The starting design is a nanobody (VHH) of 117 residues, set against a polymerase nucleotidyl transferase domain-containing protein from the TACK group of archaea. The target sequence may be just one domain of that protein.

Target: MDEVKLFGSFARGDYAEGSDLDLVVVSRDWEGVNYVERLSLLYKLWDKPLDANFIPLTPEELAERLEASVTLKDASKYWITIYRRDRRREQ

Starting nanobody: QVQLAESGGGLVQPGGSLRLSCSASGGTSGIVAEGWYRQAPGKQRELVASIALPPNKITNYADSVKGRFTISRDNVEKRVYLEMNNLKPEDTAVYYCNALTRSGKYWGQGTQVTVSS

Backbone model:
């Protein structure tokens, strides 16, 4: 399931002019795609006037990195899910 | 424009070690990630290791090099290193430094690494 999580100064509310958005981009579609290619794709698709820093991970990679990365562990305490793919339930 | 220069390649015996270095110059303020790729004869170029620049600093490695190779960045010297230990003949390739910017990728000229008994 695809999600986007905002962290950093914009999520904390302490951003300044020129601050970048910090975004964790969670998708199973990253499986089999190397990290640099994930970044390259996201920057090609990004058309907003603000700059962004992306962390593109699969759900499994995010879970693993939350145990190992101080930066992501700290971010997870306050990050905001700003997008979640709405796959409506089919009954 | 970003210019990249690799150094540290060479001939080494199996089990040996090498340290590759990459310096970046020119319009380096837009770099978001740096990495090392390699290309062996007759094969496609593959990502070996990458490091994202601050704030995220995430490192990634190809499965074939995990535990043997370490990528790091010296923020003062603005250099990226690849520390290669326990080298194997299958590590023989031309190694390329890469920088990803928001507008595109930049490549070094490559440095040959040969692991042979």
């Amino acid at each position: 399931m695809d999600e986007v999580k905002l962290f950093g100064s914009f999520a904390r509310g302490d951003y300044a002019e020129g601050s970048d958005l910090d975004l964790v981009v969670v998708s199973r579609d990253w499986e089999g795609v190397n990290y640099v290619e994930r970044l390259s794709l996201l920057y090609k698709l990004w058309d907003k006037p603000l700059d962004a820093n992306f962390i593109p991970l699969t759900p499994e990679e995010l879970a693993e990195r939350l145990e190992a990365s101080v930066t992501l562990k700290d971010a997870s305490k306050y990050w905001i899910t700003i997008y979640r793919r709405d796959r409506r339930r089919e009954q | 424009q970003v210019q990249l220069a690799e150094s540290g390649g060479g001939l080494v015996q199996p089990g040996g070690s090498l340290r590759l270095s990459c310096s970046a110059s020119g319009g380096t303020s837009g770099i978001v990630a740096e990495g090392w790729y390699r290309q062996a004869p007759g094969k496609q170029r593959e990502l070996v290791a990458s490091i994202a620049l601050p704030p995220n600093k995430i490192t990634n490695y190809a499965d074939s090099v995990k535990g043997r190779f370490t990528i790091s960045r010296d923020n003062v010297e603005k250099r990226v290193y690849l520390e290669m230990n326990n080298l194997k003949p299958e590590d023989t390739a031309v190694y390329y430094c890469n920088a990803l910017t928001r507008s595109g990728k930049y490549w070094g000229q490559g440095t040959q690494v040969t692991v042979s008994s």

Residues are numbered sequentially along each chain, without an antibody numbering scheme. The structures are all predictions, and every effect on binding is a computed judgment of the modelled interface, with nothing measured.

The nanobody lies across a target helix running from Tyr35 to Tyr43. From CDR3, its Leu100 rests on the target's Val36, Leu39 and Ser40, and its Lys105 forms a salt bridge with Glu37. Its Arg102 and, from CDR1, Val32 both lean on the target's Tyr43, while framework Leu47 covers the target's Asn34 and Val36.

CDR2 reaches a target strand, with binder Pro55 against Asn53, and binder Asn56 and Ile58 against Ile55. Binder Ile58 and framework Asn60 also meet the target's Tyr35, and Asn60 and the backbone of binder Thr59 hydrogen-bond to the target's Arg65. Each variant is made from the baseline, the best design up to that point, and compared with it.

## Pro55 to Ser and Leu100 to Ile

Binder Pro55, which touches the target's Asn53, becomes Ser, and binder Leu100, which sits on Val36, Leu39 and Ser40, becomes Ile. The pair is predicted to diminish binding, and the baseline stays. The variant has no reliable placement on the target, so there are no new contacts to read. Serine may loosen a loop that proline restrains, and isoleucine, branching closer to the backbone, may fit the helix less well, but the two effects cannot be separated.

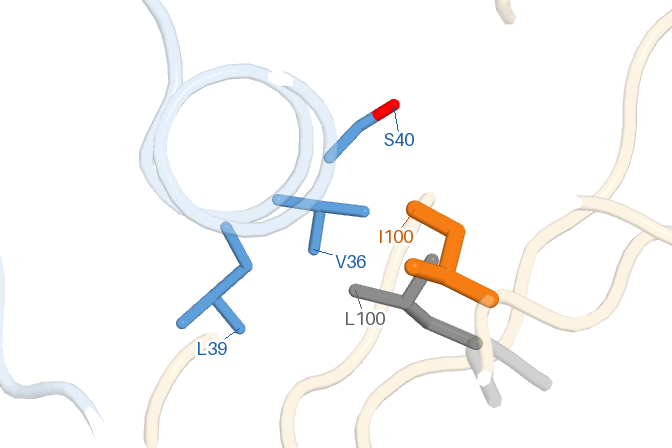
Leu100 to Ile beside target Val36, Leu39 and Ser40, with the old side chain gray, the new one orange and the target's residues blue, as in all the close-ups. Here and below, any dashes link polar atoms that lie close in one sampled model; the discussion ignores those that don't recur across predictions.

## Leu100 to Met and Lys105 to Val

In CDR3, Leu100 on the target helix becomes Met, and Lys105, the partner of target Glu37, becomes Val. Together they are predicted to be severely damaging, and are dropped. The modelled complex is too uncertain to interpret. Methionine is more flexible than leucine and valine offers nothing polar to the glutamate, so either could weaken the loop's hold.

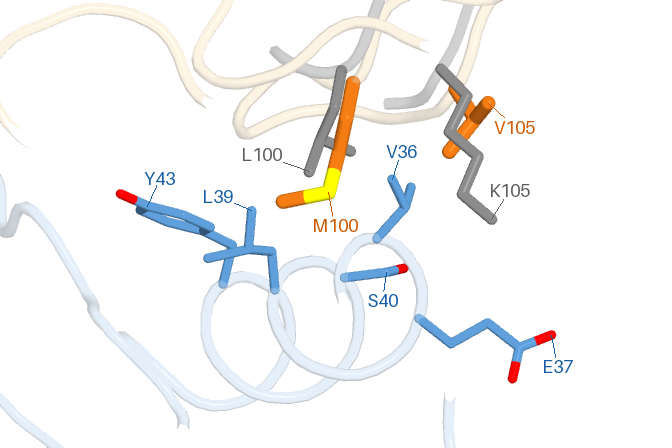
Leu100 to Met and Lys105 to Val, with target Val36, Glu37, Leu39, Ser40 and Tyr43.

## Arg102 to Lys

Binder Arg102, lying against the target's Tyr43, becomes Lys. This substitution is predicted to be tolerated, without a gain that would change the baseline. The lysine keeps the Tyr43 contact and forms salt bridges with the target's Asp20 and Asp51. Elsewhere, binder Ala33 and Ser50 replace Leu47 against the target's Val36, and binder Ala52 meets Tyr35, but the hydrogen bonds to target Arg65 disappear. A long, positive side chain seems to suit this spot between an aromatic ring and acidic loops, with gains and losses perhaps cancelling.

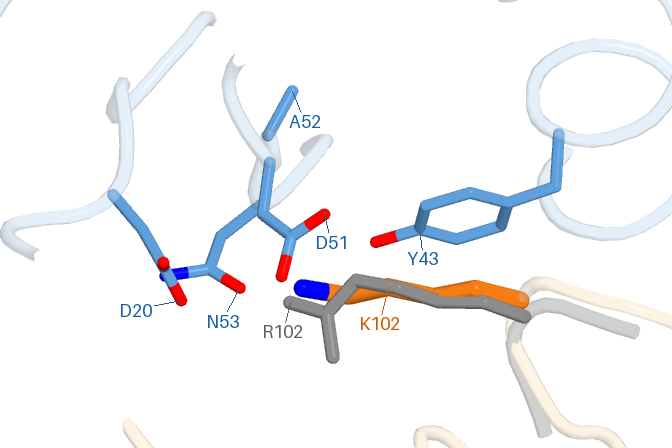
Arg102 to Lys, with target Asp20, Tyr43, Asp51, Ala52 and Asn53.

## Ile58 to Phe

In CDR2, Ile58 sits against the target's Tyr35 and Ile55, and here it becomes Phe. Predicted binding is essentially unchanged, so the baseline keeps Ile. The ring retains both neighbours and extends to the target's Leu57, Arg65 and Leu72. This largely hydrophobic patch apparently has room for an aromatic residue, though the wider contact brings no clear benefit by itself.

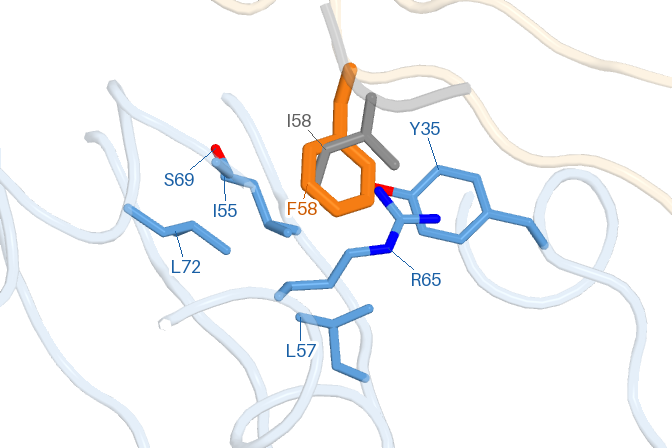
Ile58 to Phe among target Tyr35, Ile55, Leu57, Arg65, Ser69 and Leu72.

## Thr59 to Lys and Arg102 to Ser

Binder Thr59, whose backbone bonds to the target's Arg65, becomes Lys, while binder Arg102 on Tyr43 becomes Ser. The combination is predicted to diminish binding sharply and is not kept. No dependable binding arrangement emerges. Serine lacks the reach and charge that Arg and Lys share at position 102, and a lysine at 59 could be repelled by the target's arginine. Either or both may be responsible.

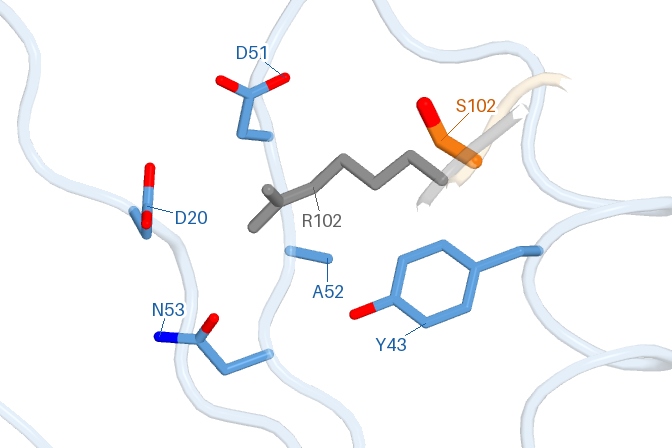
Arg102 to Ser, with target Asp20, Tyr43, Asp51, Ala52 and Asn53.

## Arg102 to Phe and Lys105 to Gln

Here binder Arg102, against target Tyr43, becomes Phe, and binder Lys105, paired with target Glu37, becomes Gln. The prediction is that these substitutions are highly damaging, so the baseline holds. The nanobody's position becomes uncertain. CDR3 has lost positive charge beside an acidic surface, and a rigid ring may be a poor replacement for arginine's flexible chain, but this variant cannot assign the loss to either position.

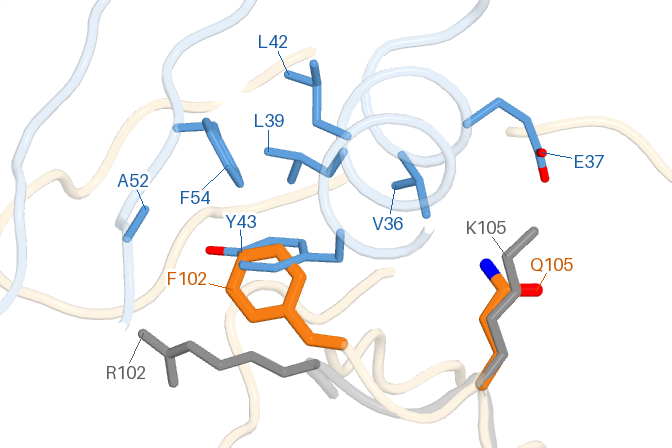
Arg102 to Phe and Lys105 to Gln, laid onto the baseline's pose, with target Val36, Glu37, Leu39, Leu42, Tyr43, Ala52 and Phe54.

## Asn56 to Leu

Asn56 in CDR2, which touches the target's Ile55, becomes Leu. The change is predicted to be neutral and is not carried forward. Leucine rests on the same Ile55, while binder Leu47 slips off the target's Val36. A hydrophobic partner looks like a natural match for isoleucine, but it finds no additional surface, which may be why it adds nothing.

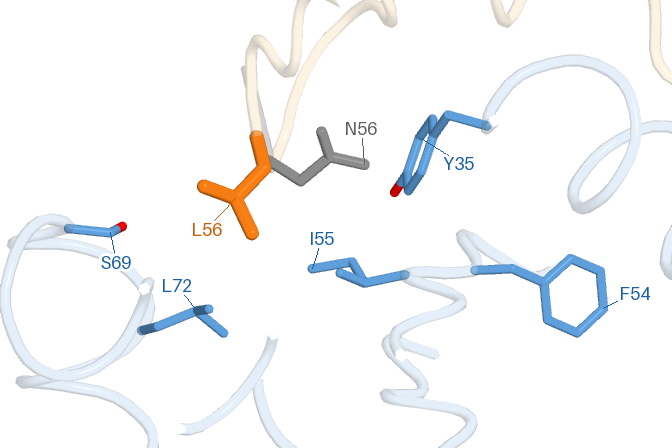
Asn56 to Leu, with target Tyr35, Phe54, Ile55, Ser69 and Leu72.

## Ser50 to Leu and Thr59 to Asp

Binder Ser50, which only grazes the target's Tyr35 and Val36, becomes Leu, and binder Thr59, bonded through its backbone to Arg65, becomes Asp. Jointly they are predicted to diminish binding greatly, and both are set aside. The model cannot place this variant with confidence. Leucine may be too bulky so close to the helix. Aspartate might seem a good partner for the target's arginine, but the existing bond uses the main chain, and the side chain need not point the same way.

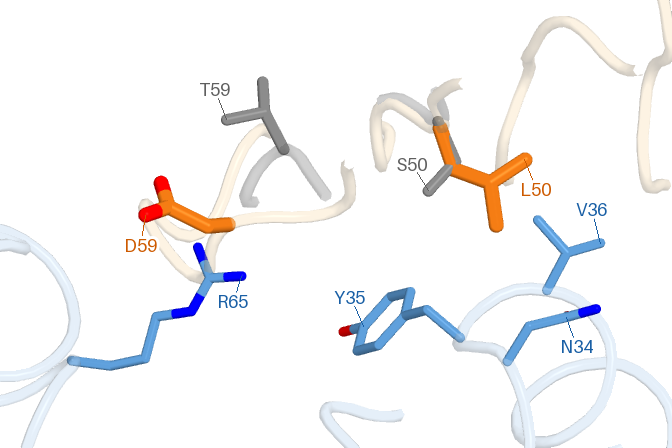
Ser50 to Leu and Thr59 to Asp, laid onto the baseline's pose, with target Asn34, Tyr35, Val36 and Arg65.

## Val32 to Glu and Pro55 to Tyr

Val32 in CDR1, against the target's Tyr43, becomes Glu, and Pro55 in CDR2, against Asn53, becomes Tyr. This variant is predicted to be very damaging and leaves the baseline in place. Its docking is too doubtful to yield contacts. Glutamate puts a charge where a small hydrophobic group met a ring, and tyrosine adds bulk while removing proline's restraint. Both replacements of Pro55 accompany predicted losses, though neither is made alone.

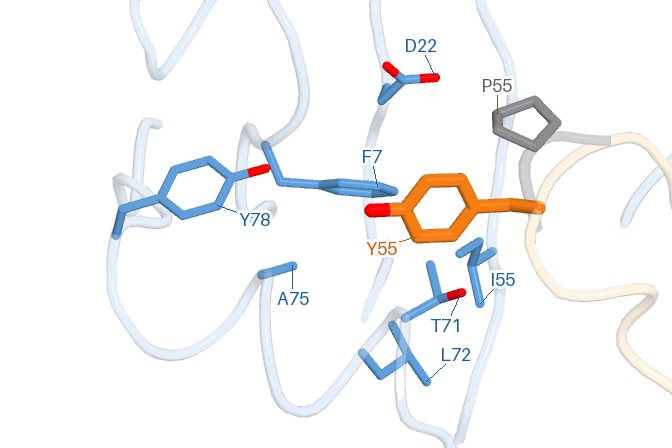
Pro55 to Tyr, laid onto the baseline's pose, with target Phe7, Asp22, Ile55, Thr71, Leu72, Ala75 and Tyr78.

## Lys105 to Asn

Binder Lys105, salt-bridged to the target's Glu37, becomes Asn. On its own this is predicted to diminish binding, so Lys stays. The asparagine merely brushes the target's Ser40. The interface also shifts as it does with Lys102: binder Ala33, Ser50 and Ala52 settle against the helix, Leu47 leaves target Val36, and the hydrogen bonds to target Arg65 go. Asparagine may simply be too short to engage Glu37, leaving nothing to offset those losses.

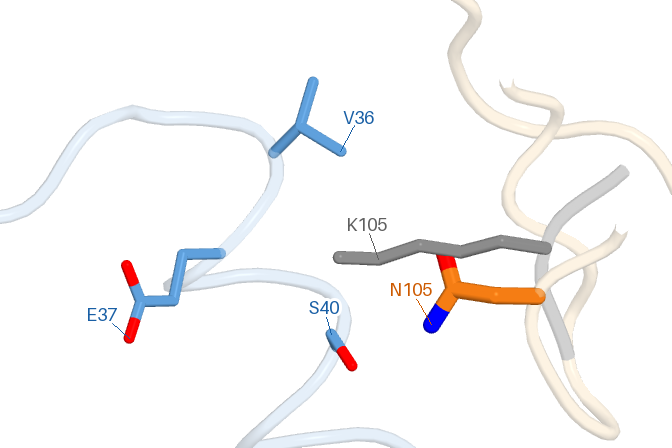
Lys105 to Asn beside target Val36, Glu37 and Ser40.

## Asn56 to His and Asn98 to Trp

Binder Asn56, on the target's Ile55, becomes His, and Asn98 in CDR3, in slight contact with target Val36, becomes Trp. The two are predicted to be damaging and are not retained. Histidine keeps Ile55, reaches the target's Phe7 and hydrogen-bonds to its Asp22. Tryptophan settles onto Val36, but binder Leu100 loses its own contact with that residue. The large indole may be crowding out a better-fitting leucine, although the histidine could also contribute.

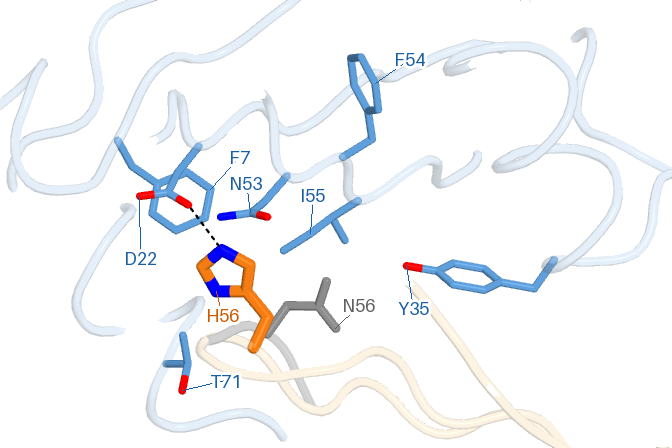
Asn56 to His, with target Phe7, Asp22, Tyr35, Asn53, Phe54, Ile55 and Thr71.

## Ile58 to Phe and Lys105 to Gln

Binder Ile58, against the target's Tyr35 and Ile55, becomes Phe, and binder Lys105, bridging to Glu37, becomes Gln. This pairing is predicted to boost binding, and it becomes the baseline. The phenylalanine lies among the target's Ile55, Leu57, Arg65, Ser69 and Leu72, while the glutamine lightly touches Val36, Glu37 and Ser40.

The salt bridge is therefore dispensable in this setting. Glutamine, longer than asparagine, may preserve enough polar contact while the ring fills its patch. Phe58 alone is predicted to be neutral and Gln105 is never tried alone, so the gain belongs to the pair. The earlier loss with Phe102 and Gln105 now points more toward position 102.

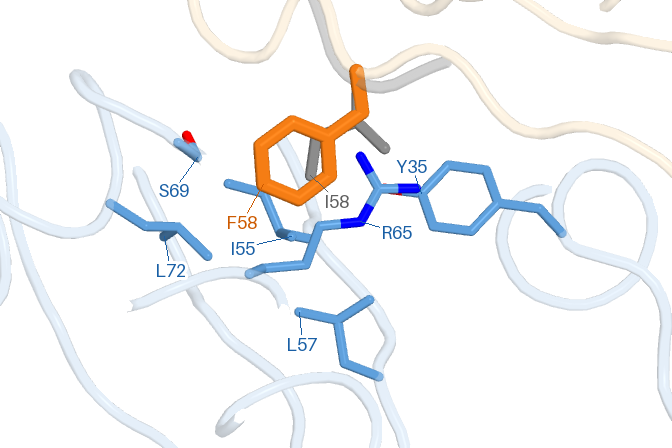
Ile58 to Phe, with target Tyr35, Ile55, Leu57, Arg65, Ser69 and Leu72.

## Ala52 to Thr and Lys57 to Gly

In CDR2, Ala52 becomes Thr and Lys57 becomes Gly; neither original residue touches the target consistently. The substitutions are predicted to be advantageous, and both join the baseline. Threonine just reaches the target's Tyr35 and Leu39, and glycine makes no stable contact. Meanwhile binder Pro55 comes off target Asn53, and binder Asn56 comes off Ile55. These contacts do not explain the gain. Glycine's backbone freedom may let the loop adopt a better shape, but neither substitution is isolated.

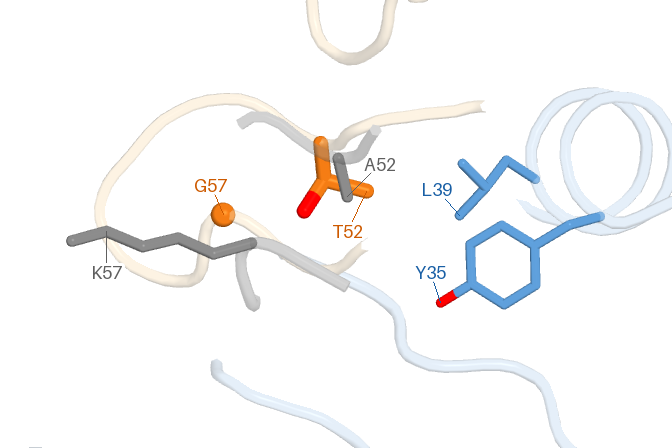
Ala52 to Thr and Lys57 to Gly, with target Tyr35 and Leu39.

## Pro54 to Arg

Binder Pro54, a CDR2 residue with no persistent target contact, becomes Arg. The substitution is predicted to boost binding and is carried into the baseline. Arginine forms a salt bridge with the target's Asp20 and lies along Asn53. Binder Pro55 now meets target Ile55, and binder Arg102 hydrogen-bonds to Asn53, while Phe58 gives up target Leu57. The likely reason for the gain is that a long, positive side chain reaches an acidic loop that proline could not, perhaps settling its neighbours as well.

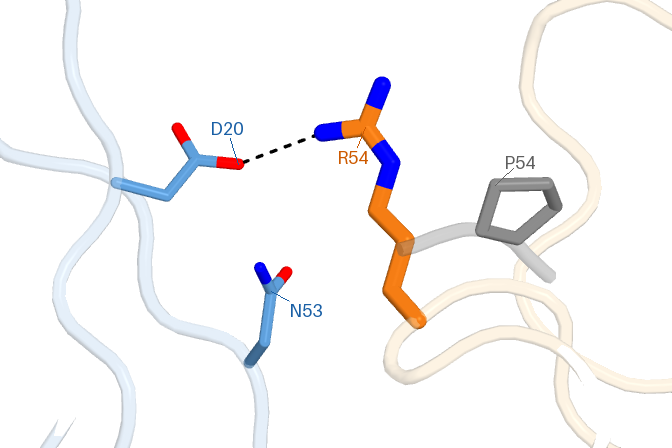
Pro54 to Arg beside target Asp20 and Asn53.

## Ser103 to Arg

Ser103 in CDR3, which has no regular contact with the target, becomes Arg. This is predicted to make little difference, and the baseline keeps Ser. The arginine finds no lasting partner either, suggesting that added positive charge helps only where it can reach an acidic group.

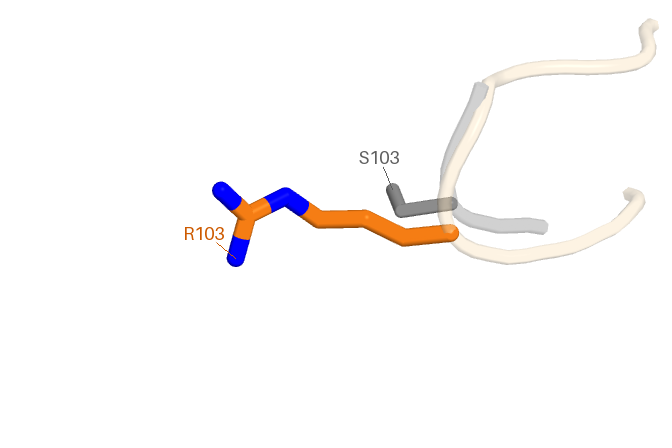
Ser103 to Arg, with no target residue close enough to be drawn.

## Asn56 to Asp

Binder Asn56, no longer in steady contact with the target in this baseline, becomes Asp. The change is predicted to be tolerated but offers no advantage, and is not adopted. Aspartate likewise stays clear of the target, which probably explains why its charge matters so little.

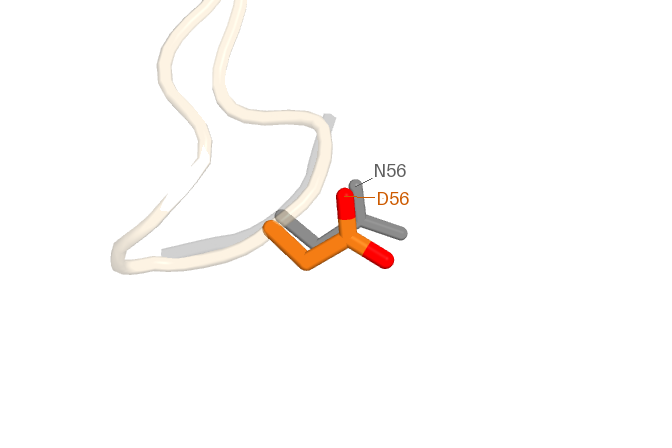
Asn56 to Asp, with no target residue near enough to be shown.

## The resulting design and its target

The best design is the Arg54 variant, which differs from the start by Ala52 to Thr, Pro54 to Arg, Lys57 to Gly, Ile58 to Phe and Lys105 to Gln. It is predicted to bind far better than the starting nanobody, although confidence in its modelled interface is only moderate.

Final nanobody: QVQLAESGGGLVQPGGSLRLSCSASGGTSGIVAEGWYRQAPGKQRELVASITLRPNGFTNYADSVKGRFTISRDNVEKRVYLEMNNLKPEDTAVYYCNALTRSGQYWGQGTQVTVSS

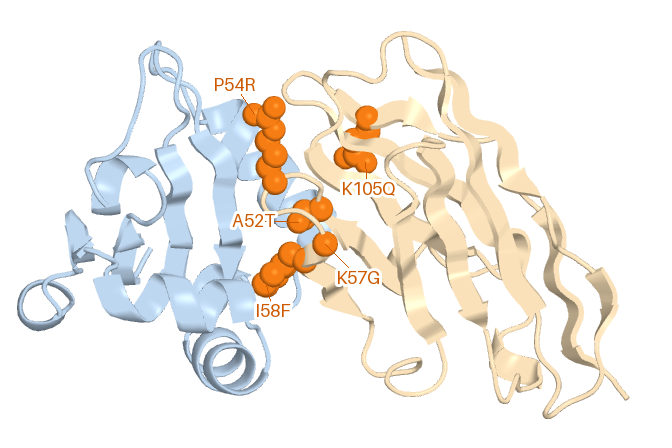
The whole final complex, with the target pale blue, the binder pale orange and the side chains that differ from the start as orange spheres.

The predictions favor a binder that covers the target's helix with moderately sized hydrophobic side chains: Leu100 on Val36, Leu39 and Ser40, Leu47 on Asn34 and Val36, and Val32 on Tyr43. Position 58 needs a hydrophobic group for the target's Tyr35, Ile55, Arg65 and Leu72, with Phe favored when paired with Gln105. Nearby, binder Pro55 rests on target Ile55 and Thr71, while Asn60 and the Thr59 backbone hydrogen-bond to target Arg65.

Around the target's Asp20 and Asn53, the predictions favor long, positive side chains. In the final model, binder Arg54 and Arg102 both form salt bridges with Asp20, and Arg102 also lies on Tyr43; Lys is tolerated at 102 in the starting design. Binder Thr52 and Gly57 are favored as a pair, while positions 56 and 103 seem indifferent to the single substitutions tried.

The predictions argue against shortening binder position 105 to Asn. More tentatively, since these changes come only in pairs, they argue against replacing Pro55 or Leu100, removing the charge at 102, putting a charge at 32 or 59, and adding bulk at 50 or 98, next to the target's Val36.